Student: The target is a flavodoxin family protein from Microbacteriaceae: MKALVVYESMFGNTRMIADDIAAGLRSGFETEVVRVGEAPSEVPEGTDLLVVGAPTHAMTMSLPRTRREAAREVEDPERGLQLEPLALGIGVREWIGALPPATGIYAAFDTRATAPRLLTGRAATRIAARLEQLGLIGCVRPESFRVTMENELLAGEAERAREWGVEVAGLAGARLRSGSRAR

The starting minibinder is: MEEKLKELFDLHHELNPDIILYVKDGKLRTRYKDEPYVQKPPAPVTEENLDIFIDFLKELKKHGHF

Structure prediction before any mutation:
Amino acid sequence: MKALVVYESMFGNTRMIADDIAAGLRSGFETEVVRVGEAPSEVPEGTDLLVVGAPTHAMTMSLPRTRREAAREVEDPERGLQLEPLALGIGVREWIGALPPATGIYAAFDTRATAPRLLTGRAATRIAARLEQLGLIGCVRPESFRVTMENELLAGEAERAREWGVEVAGLAGARLRSGSRAR
Amino acid sequence: MEEKLKELFDLHHELNPDIILYVKDGKLRTRYKDEPYVQKPPAPVTEENLDIFIDFLKELKKHGHF
Repeated sequence: MKALVVYESMFGNTRMIADDIAAGLRSGFETEVVRVGEAPSEVPEGTDLLVVGAPTHAMTMSLPRTRREAAREVEDPERGLQLEPLALGIGVREWIGALPPATGIYAAFDTRATAPRLLTGRAATRIAARLEQLGLIGCVRPESFRVTMENELLAGEAERAREWGVEVAGLAGARLRSGSRAR
Repeated sequence: MEEKLKELFDLHHELNPDIILYVKDGKLRTRYKDEPYVQKPPAPVTEENLDIFIDFLKELKKHGHF
């Protein structure tokens, strides 16, 4: 069984979470991790599980303007931030919008700050909605991994990401076995 | 109260092109523009909540790229 992890990252948090998730996925899936700027223009044939993750910009998926705003944060030396490769290119919003319809199983995740409940934005919920519009079926609720306003992962999130990857592998694998029988 | 509501709406609309913030039945509410069934818990319109929300959105505007 094959999984593809596609991620967008500005300052590295989402990349680190994507790598930790992939480590967990390898308990059941041969797994490749790619940044969104290098992702294929369609879901590759033979992909059984697509996992998509993105940073939350304010309360949603990034836009060209908010990616440019993020890039200016590196100008503040007190922040100590460095842009990821291709950070000013396309994001997950544009990549999914250009995908043709596809079949298969997906999971979605994001990185975000702790927020008041009314104002909690989750890029993963938006990712999930768009992937379902393409014809993919979710195996788990969208998940968020927490970062500080200083762009540091909260303690324990790396381990939680690996554990979530194991959980996703189990749930996706069970659905694929059930789908094989239900022809 | 009216000035804080205007500030909150201006900040929220600047930051959130996918989400509509509005007031109904004395409460602040949100919904996604393209998802009719997704709603978050409402919050009472109070000075305390407006201060909390405005301060949070100001921080997101400065550093909200996670």

Tutor: All structures and outcomes here are predictions from a structural model, plausible but unconfirmed by experiment.

Student: What does K40G/N49E do to the binder?

Tutor: It is predicted to be damaging. K40 hydrogen-bonds to the backbone of target T120, which glycine's missing side chain cannot do, while N49 has no stable contact. The variant cannot be placed reliably, so the cause is uncertain. The start remains the incumbent.

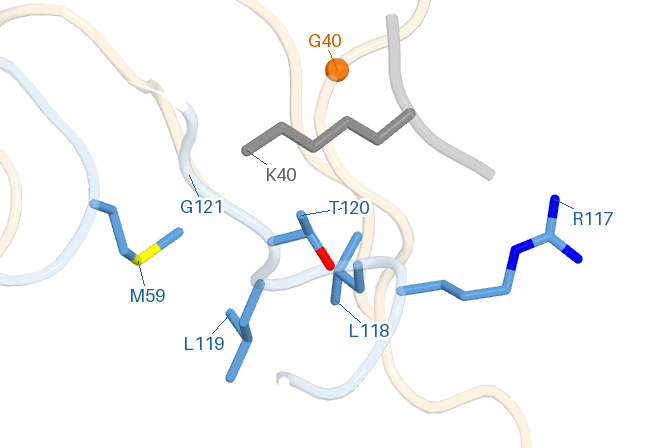
K40G overlaid on the earlier pose near target T120, with the old side chain gray, the new orange and target residues blue. These views use one predicted model apiece and draw its polar contacts as dashes; the text follows the consensus of the predictions, so the two can differ.

Student: And H12F/R29Y?

Tutor: Predicted affinity increases, making this the incumbent. In the first helix, H12 touches target M59, whereas F12 reaches both M59 and L119. Position 29 only grazes target L118 either way. A nonpolar ring against two greasy side chains is the likelier explanation, though neither mutation is tested alone.

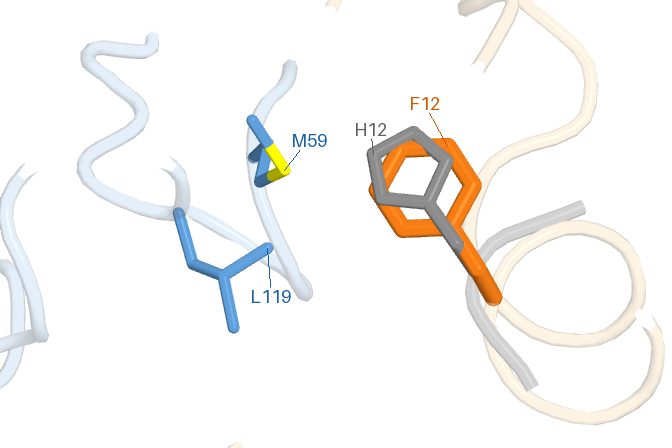
H12F with target M59 and L119.

Student: What about E59A/H63R/F66L?

Tutor: That comes out behind in the prediction, with no dependable binding mode. In the incumbent, E59 touches target M149, H63 hydrogen-bonds to target R79, and the terminal F66 nestles against target R112, A113, V147 and M149. Arginine might repel R79, and leucine might underfill the phenylalanine's site.

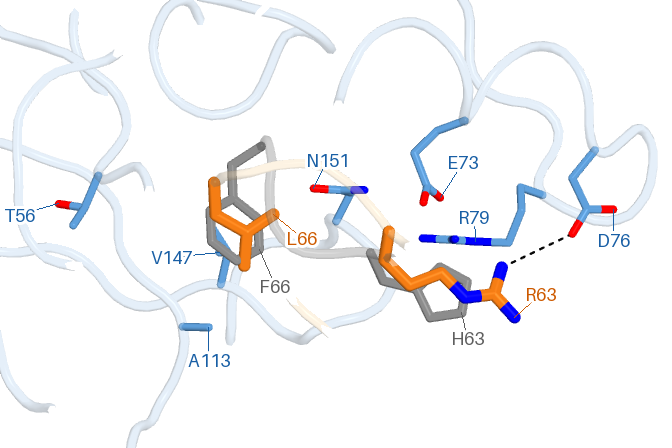
F66L and H63R with target R79, A113 and V147.

Student: How does T30L/L57F/L60Y fare?

Tutor: It is inferior by the score, and its placement is uncertain. T30, on the second strand, loses the hydroxyl that bonds to the backbone of target L118. In the second helix, L57 and L60 rest against target L119 and M149 respectively, where aromatic rings may be too bulky.

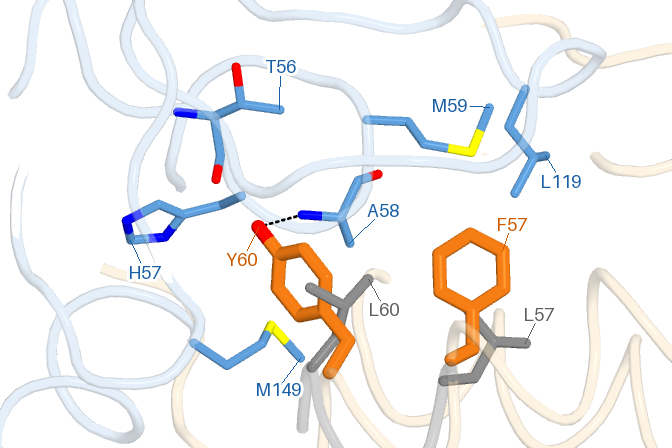
L60Y and L57F with target L119 and M149.

Student: What happens with L28P/F56Y?

Tutor: Predicted affinity decreases sharply, and the model finds no convincing complex. L28 touches target L118 from a strand that proline could distort. F56 lies against target A115, P116, L119 and M149, a nonpolar patch that may not welcome a hydroxyl. Either could contribute.

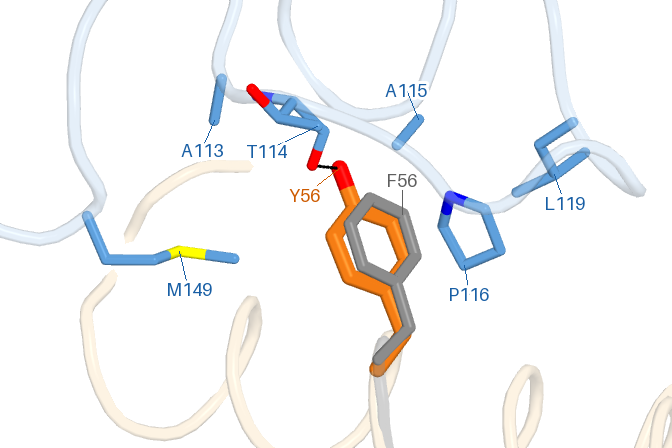
F56Y with target A115, P116, L119 and M149.

Student: And P17M?

Tutor: This single mutation is predicted to be very damaging. P17 sits in a loop against target L63, and with methionine the binder has no trustworthy placement. Since methionine is also nonpolar, proline's shape and rigidity probably matter.

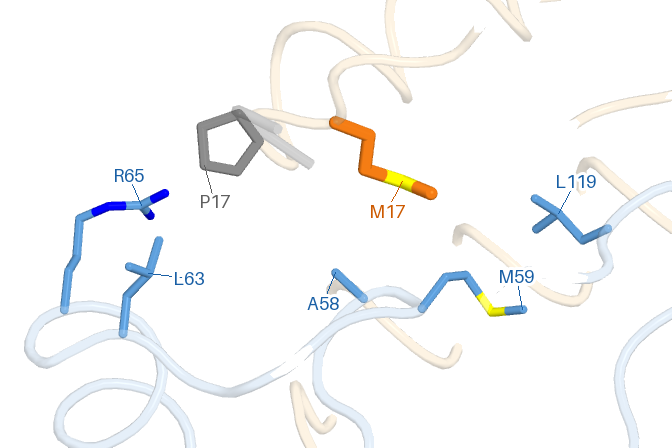
P17M with target M59, L63 and R65.

Student: What does Q39N/P41E give?

Tutor: It comes out ahead in the prediction and becomes the incumbent. Q39 has no lasting contact, but N39 touches target L118 and bonds to its backbone. P41 rests against target R117, whereas E41 forms a backbone-to-backbone hydrogen bond with L118 and also bonds to target T120. Replacing proline frees a backbone NH, which may help this loop pair with the target's, although the two mutations share the credit.

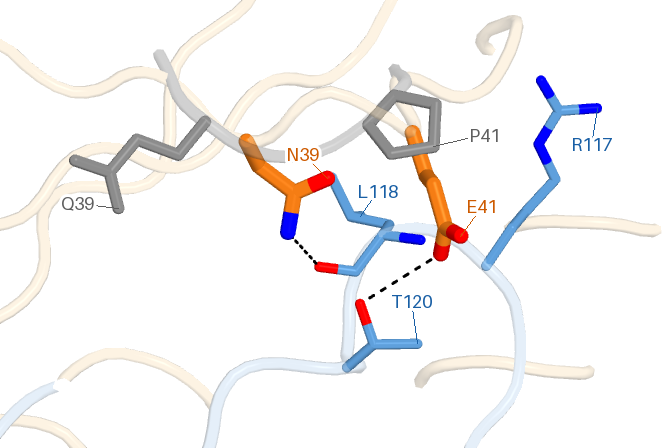
P41E and Q39N with target R117, L118 and T120.

Student: How about Y32F?

Tutor: It falls far behind in the prediction. The ring still lies against target R126, but the hydrogen bond to the backbone of target M59 goes with the hydroxyl. Binder N16 also loses its hold on M59, and binder D34 its salt bridge to R126. The hydroxyl seems to steady this whole region.

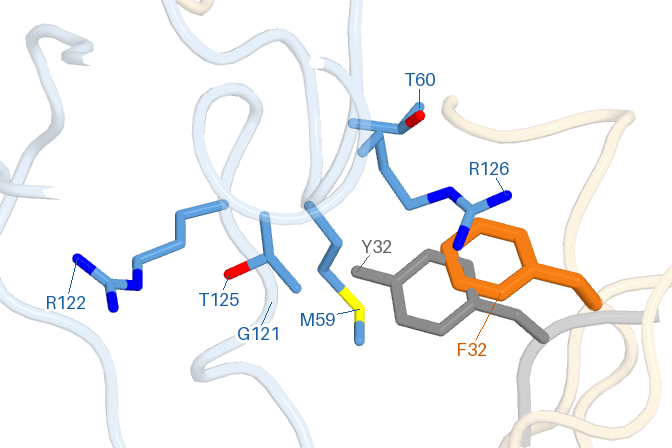
Y32F with target M59, R122 and R126.

Student: And L15M/E41R/F53K?

Tutor: That is far inferior by the score, with no reliable docking. L15 only brushes target A58, but F53 covers the target loop from P116 to L119. Lysine puts a charge on that largely nonpolar surface, and R41 brings another near target R117. Both are plausible causes.

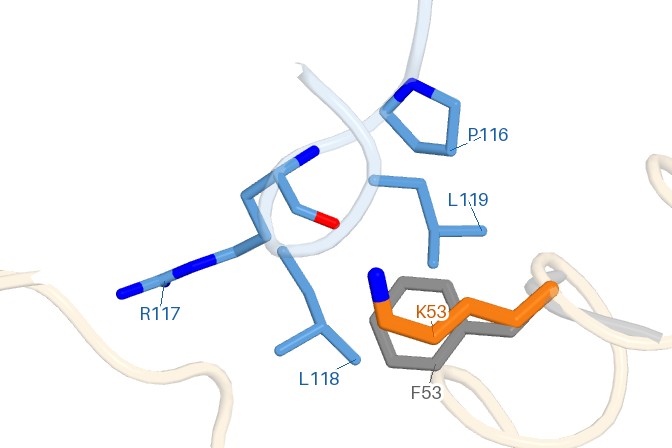
F53K overlaid on the earlier pose, with target P116 through L119.

Student: What does E35R do?

Tutor: Predicted affinity drops steeply. E35, in a loop, forms a salt bridge with target R126, and arginine puts a like charge there instead. The bond from binder Y32 to target M59 also disappears. Trading attraction for repulsion probably explains the loss.

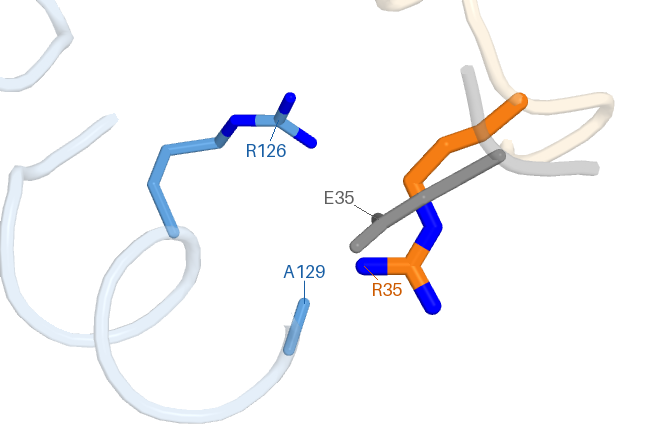
E35R with target R126 and A129.

Student: What about D18E/I19M/K27Y?

Tutor: The set is predicted to be advantageous and is carried forward. D18 hydrogen-bonds to target T60 and pairs with target R93. The longer E18 keeps both and adds a salt bridge to target R126. M19 touches target M59 as isoleucine does, and position 27 makes no consistent contact either way. Glutamate's reach is a reasonable explanation, but it is not isolated.

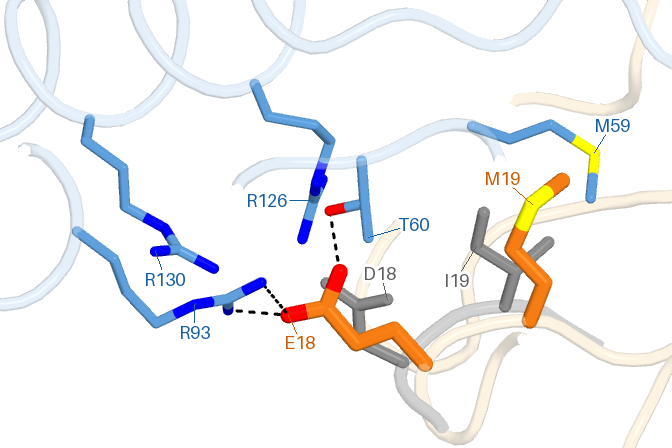
D18E and I19M with target M59, T60, R93 and R126.

Student: And L60E?

Tutor: It is predicted to be severely damaging, leaving the binding mode unresolved. L60 lies against target M149, and a carboxylate there would probably shed water without finding a charged partner. Together with the tyrosine variant, this suggests a preference for a medium-sized nonpolar side chain.

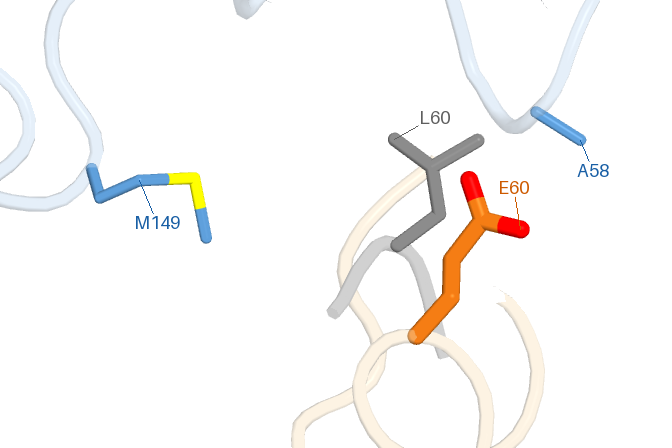
L60E with target A58 and M149.

Student: How does E2S/E41S fare?

Tutor: It ends up well behind in the prediction, without a credible placement. E2 has no regular target contact, while E41 engages target R117, L118 and T120. Serine also has a backbone NH, so glutamate's length or charge may matter too, though an effect of E2S cannot be excluded.

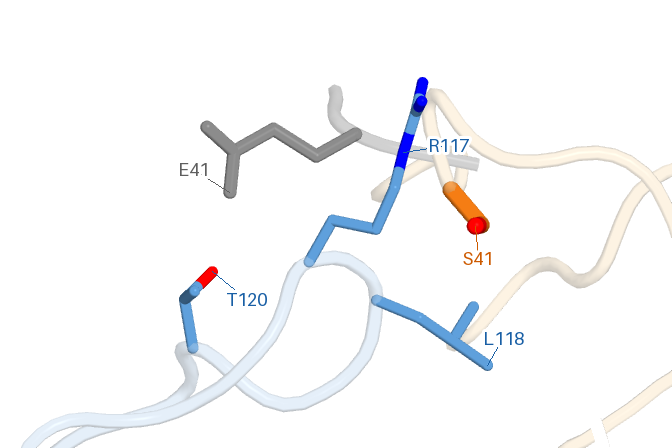
E41S overlaid on the earlier pose, with target R117, L118 and T120.

Student: What about E41W/F56V?

Tutor: Predicted affinity decreases greatly, and the binder's position becomes uncertain. Tryptophan replaces the acid beside target R117 with a bulky ring. Valine probably covers much less of target A115, P116, L119 and M149 than F56 does, and it suits helices less well. The effects cannot be separated.

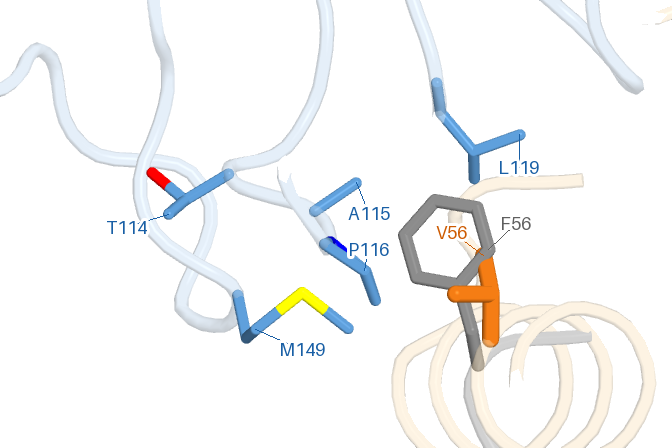
F56V with target A115, P116, L119 and M149.

Student: And E59K?

Tutor: It is superior by the score and takes over as the incumbent. Both side chains touch target M149 from the second helix. Elsewhere, binder K40 gains contact with target L118, while binder N39 loses its contacts with target L118 and T120. These shifts do not clearly explain the gain.

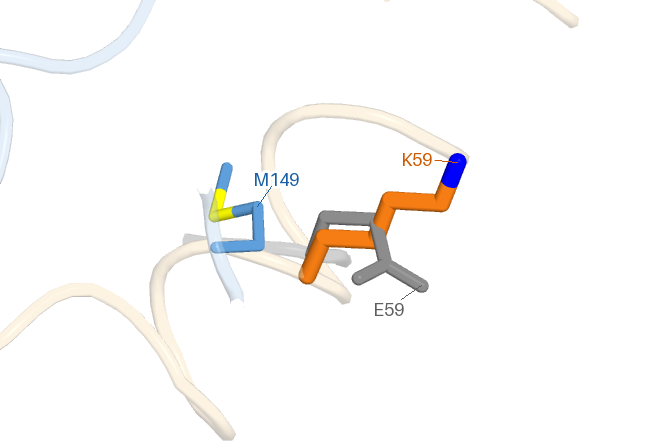
E59K with target M149.

Student: What does F53N/F56Y do?

Tutor: It comes out behind in the prediction. Y56 keeps the same neighbors as phenylalanine, but N53 loses target R117. The adjoining binder loop also loosens, with E41 and P42 giving up backbone bonds to target L118 and R117 respectively. F53 may support that loop. Because tyrosine can be accommodated here, L28P looks more suspect for the earlier loss with F56Y, although the background differs.

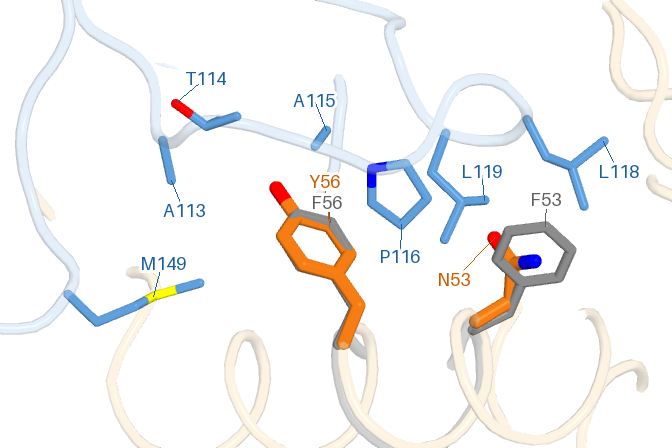
F56Y and F53N with target A115, P116, L118, L119 and M149.

Student: Which design is best overall?

Tutor: The incumbent combining H12F/R29Y, Q39N/P41E, D18E/I19M/K27Y and E59K. It is far superior to the start by the score, and its interface is modelled with confidence.

Its sequence is: MEEKLKELFDLFHELNPEMILYVKDGYLYTRYKDEPYVNKEPAPVTEENLDIFIDFLKKLKKHGHF

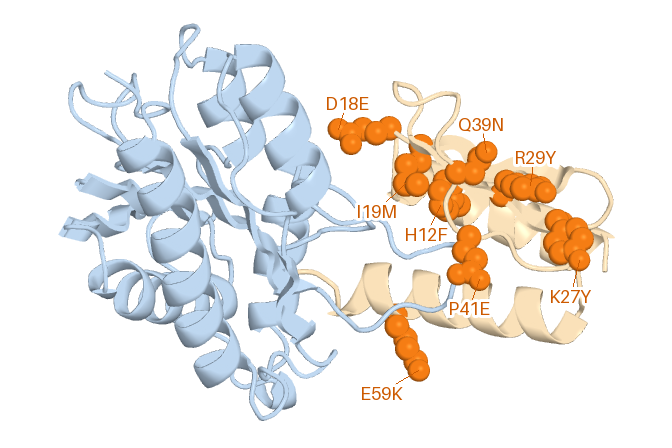
The final complex, with the target pale blue, the binder pale orange and side chains that differ from the start as orange spheres.

Student: So what does this target want from a binder?

Tutor: The predictions favor nonpolar cover for the target's A115 to L119 loop, M59 and M149. The binder supplies it with rings at F12, F53, F56 and F66, leucines at 28, 57 and 60, and M19. They also favor acids facing the target's arginines: E18, D34 and E35 around R93, R126 and R130, and E41 beside R117, where the binder's backbone also pairs with target L118. Near the binder's end, H63 bonds to target R79, and H65 to target E69 and E73.

Single mutations give the clearest guidance. The predictions favor keeping proline at 17 and the hydroxyl of Y32, and prefer lysine to glutamate at 59. They disfavor a positive charge at 35 and an acid at 60. Less certainly, since these mutations come in groups, they argue against proline at 28, replacing E41, and small or polar substitutes for F53 and F56.